# Exploring a nanobody interface with Alteribacter thioredoxin

The target is thioredoxin from Alteribacter: MIECSNEENLIKGIEQNKAIVYFYTPMCGTCALANRFLEMTEPLVEENITIYKSNIAFFPTISRAFKVESVPCAVFIEDGKPVEKMYAFQSVTNVYEQIRLFSNRRDTS

The starting binder is a 115-residue nanobody: QVQLVESGGGLVQAGGSLRLSCAASGFTESIYHIAWYRQAPGKEREWVAAIHWRDGKPKYADSVKGRFTISRDNAKNTVYLQMNSLKPEDTAVYYCYVLASRNYWGQGTQVTVSA

Backbone model:
């Protein structure tokens, strides 16, 4: 996963390919589990999907624009736009399946 | 009952080769990937290589590209990891991992690479 430190770099990154933005905070126990699940699934997903790791405290504008209500949250991005959000990570298999559905998602017309 | 049995670990000098096997049995569900992970003492378990089960496409961690080859024998439900040009840094317990509707881990096989 790529750690992002500012919104400008994140915006540039999410416009180039299919992307996932994982929002977290430090000292969040459920975020630690979500991070582990993403780490285990990342090598198994298609190379054209980039996963960004973002401490939500440094991303107030973009997290509000994506309507992120809590952490952990994975926002699924196509063409710079959120197409899906995931709050319940559950397991490595569930995270893998959600990413696989995203990678196989047809573009809207 | 699902079973994963790793074999082929051992002691080898740097520059040598080992071939790991993972025999998978008892699966009634579709398999997404079979992968190899490794864990050195005091370190977190790390991904090494994976093979996408349906199309056989391999993937490798940067640290092993060009040295390791993952392959499969569908008739035997077995995955192999050919490890060439081994380095002391490759010393670890190697785990077979199956990603299906559930997650399955083997018990691990020790690989030790001496200088």
């Amino acid at each position: 996963m790529i750690e992002c430190s500012n919104e400008e770099n994140l915006i540039k990154g999410i416009e180039q390919n299919k992307a996932i933005v994982y929002f977290y905070t430090p000292m969040c126990g459920t975020c630690a589990l979500a991070n582990r699940f993403l780490e285990m699934t990342e090598p198994l997903v298609e190379e054209n999907i980039t996963i960004y790791k973002s401490n939500i405290a440094f991303f107030p504008t973009i997290s509000r624009a994506f309507k992120v209500e809590s952490v952990p949250c994975a926002v699924f991005i196509e063409d710079g736009k959120p197409v899906e959000k995931m709050y319940a990570f559950q397991s490595v298999t569930n995270v893998y399946e959600q990413i696989r559905l995203f990678s196989n998602r047809r573009d809207t017309s | 009952q699902v079973q994963l049995v790793e074999s082929g670990g051992g002691l080898v000098q740097a520059g040598g080769s080992l071939r790991l096997s993972c025999a998978a049995s008892g699966f009634t569900e579709s398999i997404y990937h079979i992968a190899w992970y490794r864990q050195a003492p005091g370190k977190e378990r790390e991904w090494v290589a994976a093979i996408h089960w349906r199309d056989g496409k391999p993937k490798y961690a940067d640290s092993v590209k060009g040295r390791f080859t993952i392959s499969r024998d569908n008739a035997k439900n077995t995955v192999y990891l050919q490890m060439n040009s081994l380095k002391p840094e490759d010393t670890a317990v190697y785990y077979c991992y199956v990603l299906a509707s559930r997650n399955y881990w083997g018990q691990g096989t020790q690989v030790t690479v001496s200088a």

The site on the target is mostly helical, taking in Arg36, Met40, Pro43, Leu44, Val92, Thr93, Tyr96, Glu97 and Arg100, along with Val45 in a loop. Residues are numbered sequentially along each chain, without an antibody numbering scheme. All structures and binding outcomes here are computational estimates, and none has been measured.

Each mutant is made from, and compared with, the reference: the best design so far, initially the starting nanobody.

## 1. Tyr32Arg

Q: What happens when Tyr32, in the binder's CDR1, becomes arginine?

A: The modelled interaction gets much weaker. Tyrosine lies against the target's Tyr96 and Glu97 and hydrogen-bonds to Glu97. Arginine might seem a natural partner for glutamate, but the mutant has no reliable placement, suggesting that positive charge cannot substitute for the ring.

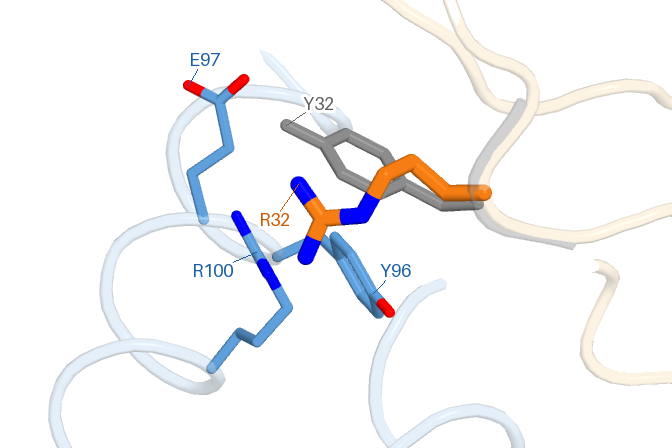
Tyr32Arg is overlaid on the reference pose near target Tyr96, Glu97 and Arg100, with the old side chain gray, the new one orange and target residues blue. Throughout, dashed lines are the polar contacts of just the one model drawn; the description keeps to bonds found in a majority of the models.

## 2. Tyr32Ile

Q: How does the binder fare with isoleucine at the same position?

A: Tyr32Ile brings a large predicted loss, and the complex cannot be modelled with confidence. Isoleucine is hydrophobic, but it probably misses both the flat face that tyrosine offers target Tyr96 and the hydroxyl that suits Glu97.

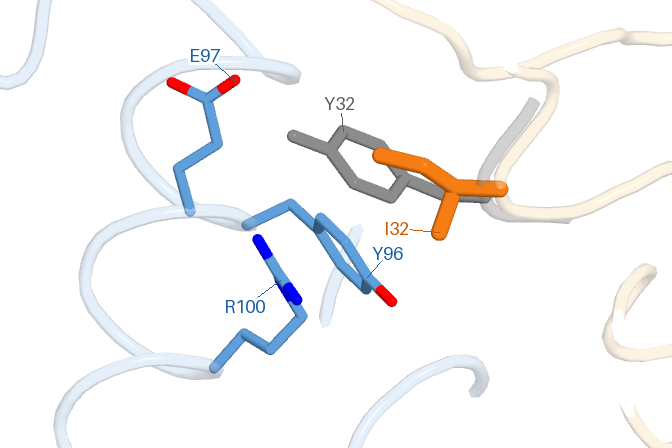
Tyr32Ile is overlaid on the reference pose beside target Tyr96, Glu97 and Arg100.

## 3. His33Trp

Q: What does tryptophan do in place of the binder's His33, also in CDR1?

A: The modelled interaction gets stronger, and His33Trp becomes the reference. Like histidine, tryptophan rests against target Leu44 and Tyr96 and hydrogen-bonds to Tyr96. Histidine's bond to the Leu44 backbone disappears, as does the bond from binder Tyr37 to the backbone of target Met40. The broader ring plausibly covers this hydrophobic surface well enough to outweigh those losses.

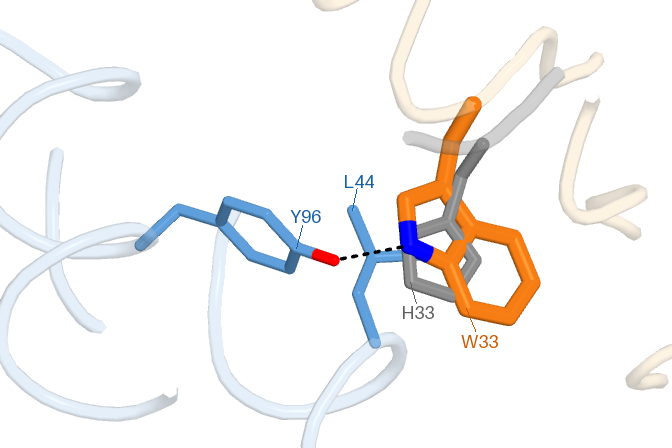
His33Trp is shown with target Leu44 and Tyr96.

## 4. Leu99Val

Q: What follows from shortening Leu99, in the binder's CDR3, to valine?

A: A large loss is predicted. Leucine nestles among target Val92, Thr93 and Tyr96, whereas the mutant finds no dependable binding arrangement. Valine is shorter and branches nearer the backbone, so it may be unable to fill the same space.

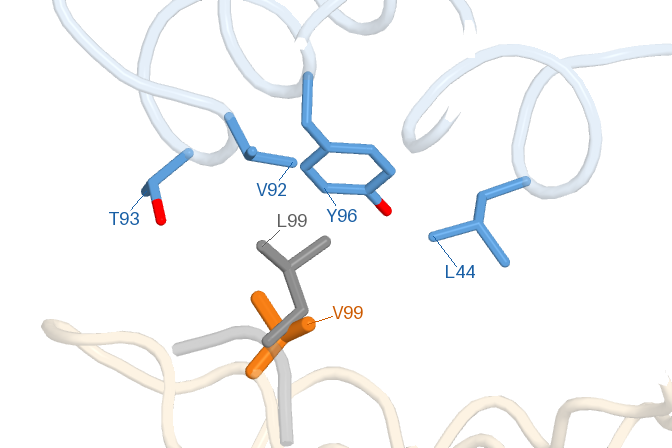
Leu99Val is overlaid on the reference pose among target Leu44, Val92, Thr93 and Tyr96.

## 5. Tyr97Val

Q: How does valine compare with Tyr97 in the binder's CDR3?

A: With Tyr97Val, the modelled interaction weakens sharply and the binder's position becomes uncertain. The tyrosine ring leans on target Met40, and methionine's flexible, sulfur-containing side chain generally pairs well with aromatics. Valine probably lacks the reach and surface to take over.

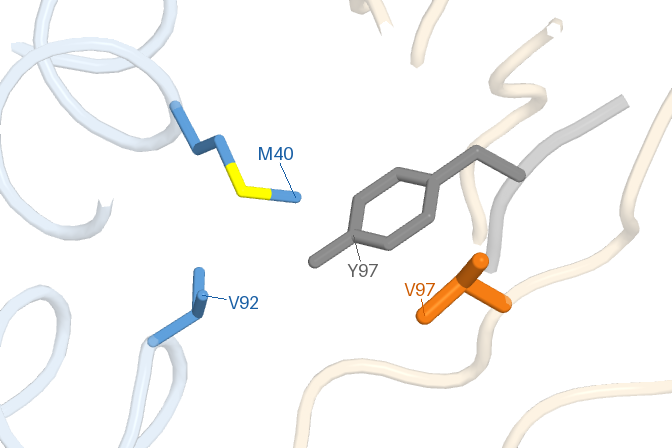
Tyr97Val is shown with target Met40 and Val92.

## 6. Tyr32Val

Q: What is the effect of valine at binder position 32?

A: The result is a large predicted loss, with no trustworthy model of the complex. Like isoleucine, valine has neither a ring to lay against target Tyr96 nor a hydrogen-bond donor for Glu97. Hydrophobicity alone appears insufficient here.

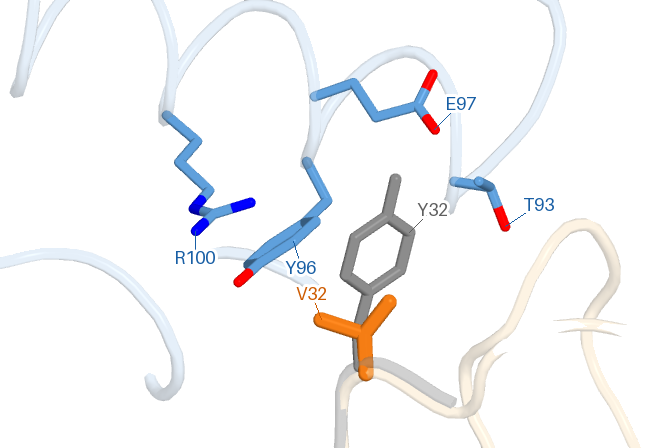
Tyr32Val is overlaid on the reference pose near target Thr93, Tyr96, Glu97 and Arg100.

## 7. Lys59Trp

Q: What happens when Lys59, in the binder's CDR2, becomes tryptophan?

A: The modelled interaction gets far weaker, and no convincing pose emerges. Lysine hydrogen-bonds to the backbone of target Pro43 and Val45, where a helix gives way to a loop. Exposed carbonyl oxygens suit a flexible, positively charged donor, which a rigid indole presumably cannot imitate.

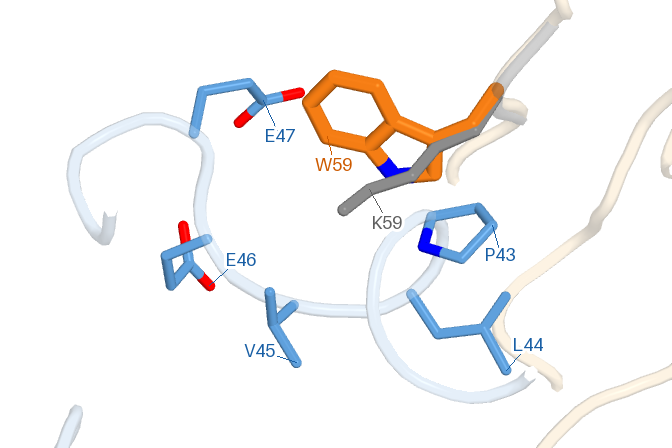
Lys59Trp is overlaid on the reference pose alongside target Pro43, Leu44, Val45, Glu46 and Glu47.

## 8. Leu99Phe

Q: How does the binder respond to phenylalanine at position 99?

A: Leu99Phe gives a large predicted loss. Leucine's fit against target Val92, Thr93 and Tyr96 is replaced by an unreliable model, so the cause can only be inferred. With both a smaller and a larger hydrophobic residue faring badly, shape seems to matter closely.

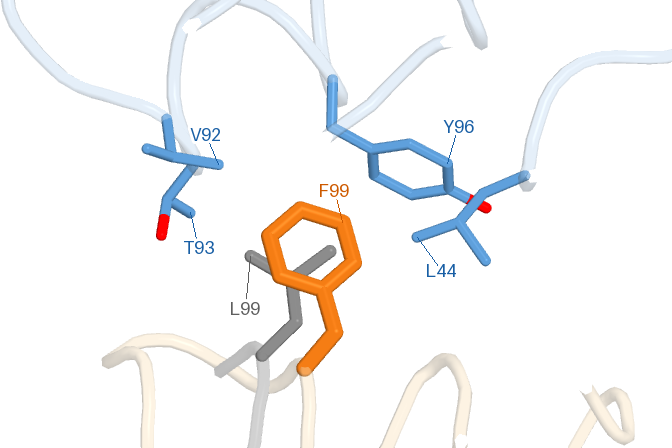
Leu99Phe is shown among target Leu44, Val92, Thr93 and Tyr96.

## 9. Tyr97Trp

Q: What comes of exchanging the binder's Tyr97 for tryptophan?

A: There is a predicted gain, and Tyr97Trp joins His33Trp in the reference. Tyrosine contacts target Met40, while tryptophan also reaches Leu44 and Val92, bridging hydrophobic residues from separate helices. That wider coverage likely compensates for the loss of a hydrogen bond between binder Asn103 and target Thr93. It also fits valine's poor showing here.

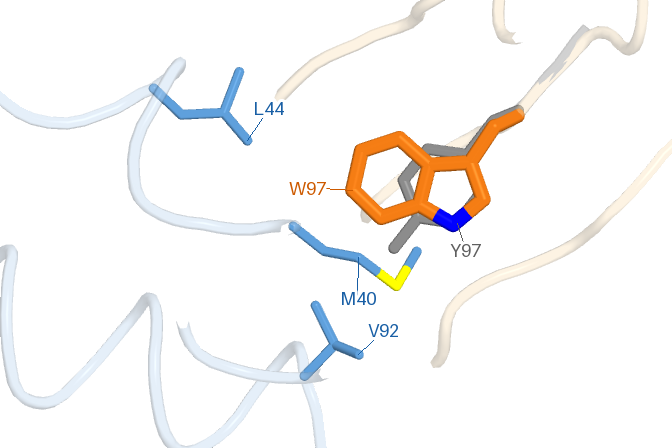
Tyr97Trp is shown with target Met40, Leu44 and Val92.

## 10. Ser101Arg

Q: What does arginine do in place of Ser101 in the binder's CDR3?

A: The modelled interaction is essentially unchanged, so the reference keeps serine. Serine only grazes target Thr93, and the mutant makes a backbone hydrogen bond to that residue. No charged partner appears for the arginine side chain, which may explain why it adds so little.

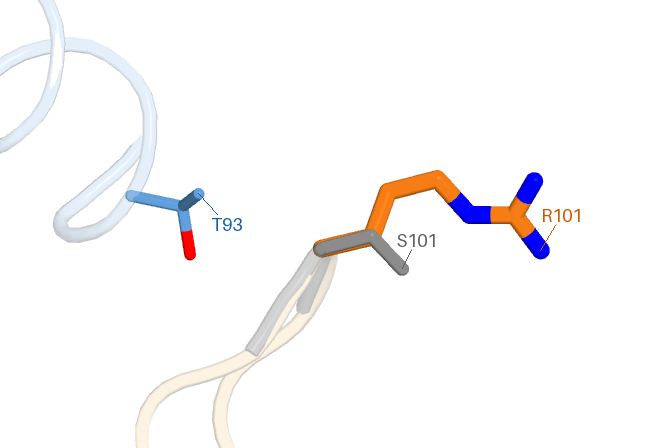
Ser101Arg is shown beside target Thr93.

## 11. Trp33Leu

Q: How does leucine compare with the binder's Trp33?

A: Predicted binding falls steeply with Trp33Leu, and the mutant cannot be placed reliably. Tryptophan both covers target Leu44 and Tyr96 and hydrogen-bonds to Tyr96. Leucine keeps the hydrophobic character but lacks the flat ring and the donor, either of which could matter.

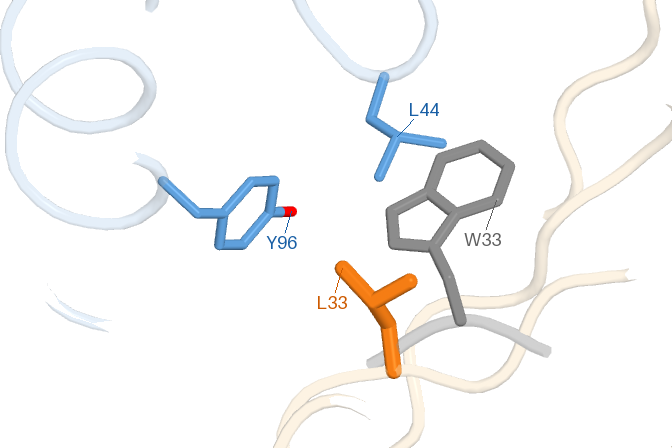
Trp33Leu is shown with target Leu44 and Tyr96.

## 12. Tyr32His

Q: What happens with histidine at binder position 32?

A: The modelled interaction gets weaker. Histidine preserves the contact with target Tyr96 and the hydrogen bond to Glu97, but loses tyrosine's packing against Glu97. The setback is milder than with arginine, isoleucine or valine, suggesting that a hydrogen-bonding ring suits this spot and that tyrosine's extra length helps.

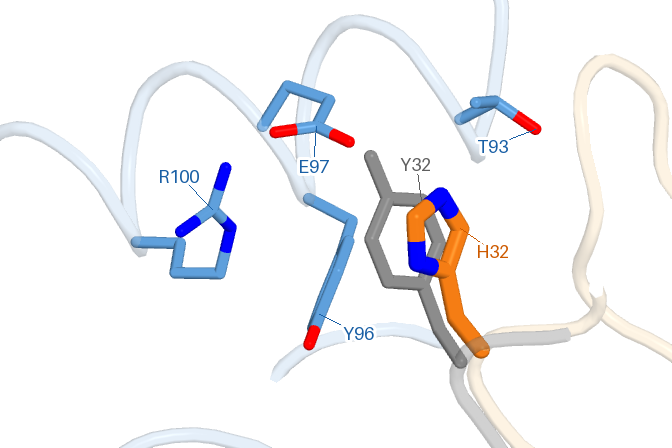
Tyr32His is shown near target Thr93, Tyr96, Glu97 and Arg100.

## 13. Asn103Asp

Q: What follows when Asn103, in the binder's CDR3, becomes aspartate?

A: A gain is predicted, and Asn103Asp is carried into the reference. The two residues are similar in shape and both sit against target Val92, so the contacts do not explain the improvement. The added negative charge may contribute, although no salt bridge appears.

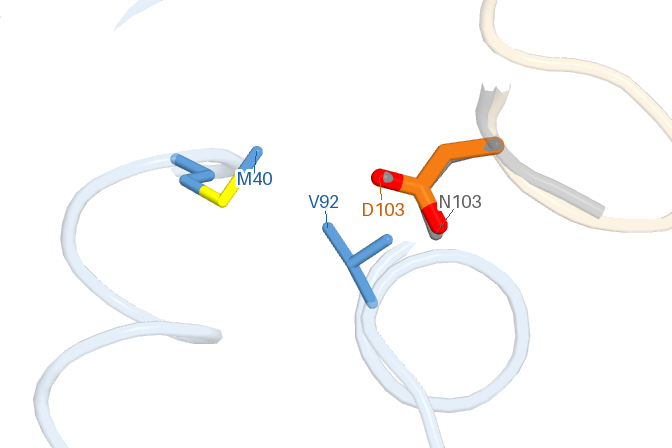
Asn103Asp is shown with target Met40 and Val92.

## 14. Trp33Val

Q: What is the effect of valine in place of the binder's Trp33?

A: The modelled interaction becomes much weaker. Valine still touches target Leu44 and Tyr96 but cannot hydrogen-bond to Tyr96. Elsewhere, binder His52 gains a bond to the Leu44 backbone and a contact with Tyr96, and binder Lys59 settles against Leu44. These additions apparently fail to replace the ring, a reminder that new contacts need not mean a better design.

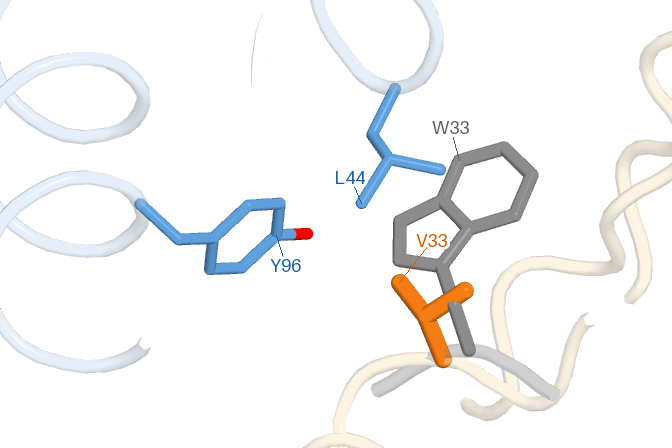
Trp33Val is shown with target Leu44 and Tyr96.

## 15. Trp33Ala

Q: How does the binder fare with alanine at position 33?

A: Trp33Ala produces a predicted loss. Alanine retains contact with target Leu44 but gives up both the packing and the hydrogen bond with Tyr96, while binder Lys59 gains contact with target Pro43. It fares less badly than leucine or valine, so size alone cannot account for this position, and the contacts leave that order unexplained.

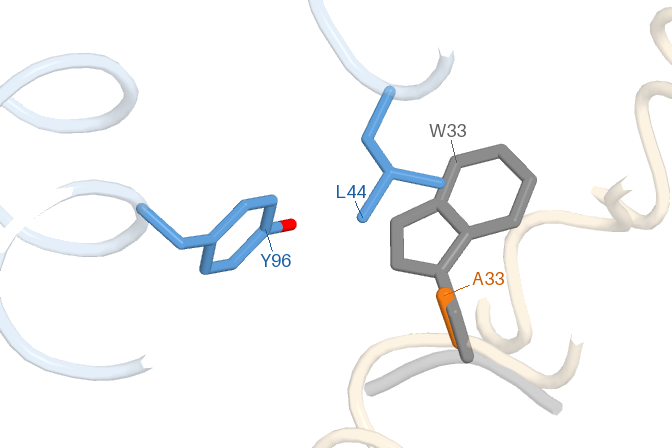
Trp33Ala is shown with target Leu44 and Tyr96.

## 16. Asp103Glu

Q: What comes of lengthening the binder's Asp103 to glutamate?

A: Predicted binding holds about level, and aspartate stays in the reference. Glutamate likewise lies against target Val92, and binder Tyr37 picks up a contact with target Met40 without evident benefit. The position seems to accept either length of acidic side chain.

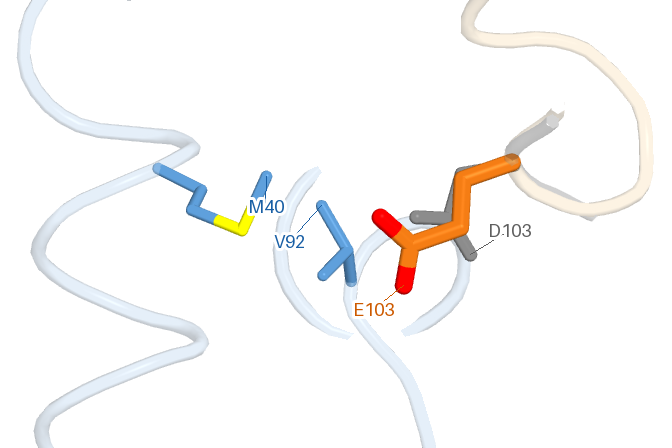
Asp103Glu is shown with target Met40 and Val92.

## 17. Lys59Asp

Q: What happens when the binder's Lys59 becomes aspartate?

A: The prediction is a large loss, with no credible pose. Aspartate is short and negatively charged, and cannot donate lysine's hydrogen bonds to the backbone of target Pro43 and Val45. Together with the tryptophan mutant, this points to a need for a long, flexible donor.

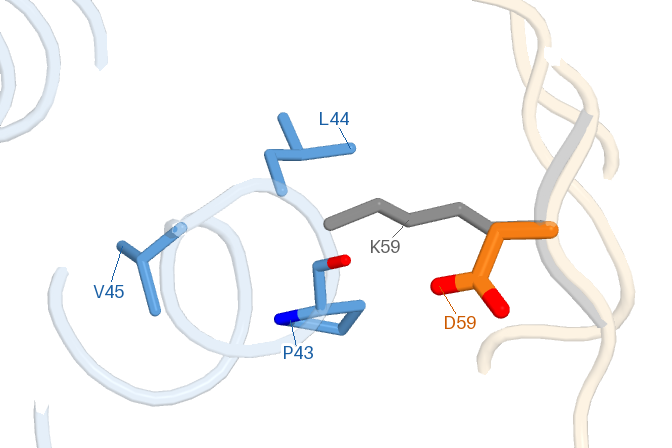
Lys59Asp is overlaid on the reference pose beside target Pro43, Leu44 and Val45.

## The final design

The best design combines His33Trp, Tyr97Trp and Asn103Asp. Its interface is modelled with confidence, and its predicted interaction is much stronger than that of the starting nanobody.

Its sequence is: QVQLVESGGGLVQAGGSLRLSCAASGFTESIYWIAWYRQAPGKEREWVAAIHWRDGKPKYADSVKGRFTISRDNAKNTVYLQMNSLKPEDTAVYYCWVLASRDYWGQGTQVTVSA

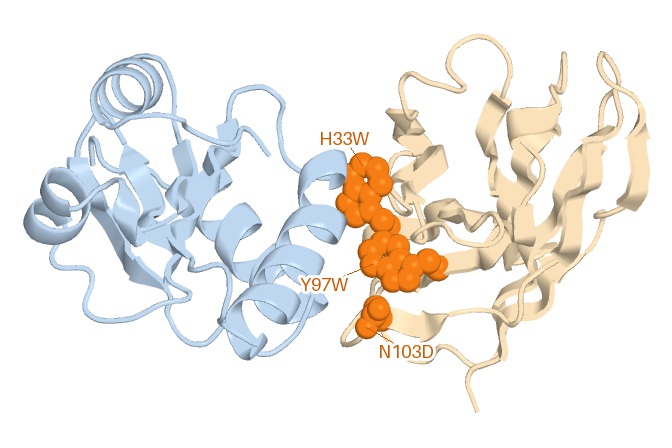
The whole final complex is shown with the target pale blue, the binder pale orange and the side chains that differ from the start as orange spheres.

## What this target wants from a binder

The predictions favor broad aromatic cover of the target's hydrophobic helical surface. Binder Trp97 spans target Met40, Leu44 and Val92, while binder Trp33 covers Leu44 and Tyr96 and hydrogen-bonds to the latter. Binder position 32 does best with tyrosine, which meets target Tyr96 and bonds to Glu97.

Elsewhere in the binder, the models prefer leucine at 99, fitted against target Val92, Thr93 and Tyr96, and lysine at 59, facing the backbone of target Pro43 and Val45. An acidic residue is favored at binder position 103 for unclear reasons, while 101 accepts serine or arginine. Binder Trp47 against target Pro43, binder Trp105 against target Met40, and the backbone bond from binder Ala100 to target Thr93 complete the interface, though no mutant tests them.

For the binder, the predictions argue against aliphatic replacements at 32, 33 and 97, arginine or histidine at 32, valine or phenylalanine at 99, and tryptophan or aspartate at 59. They favor larger rings selectively, where there is hydrophobic target surface to cover and room to fit.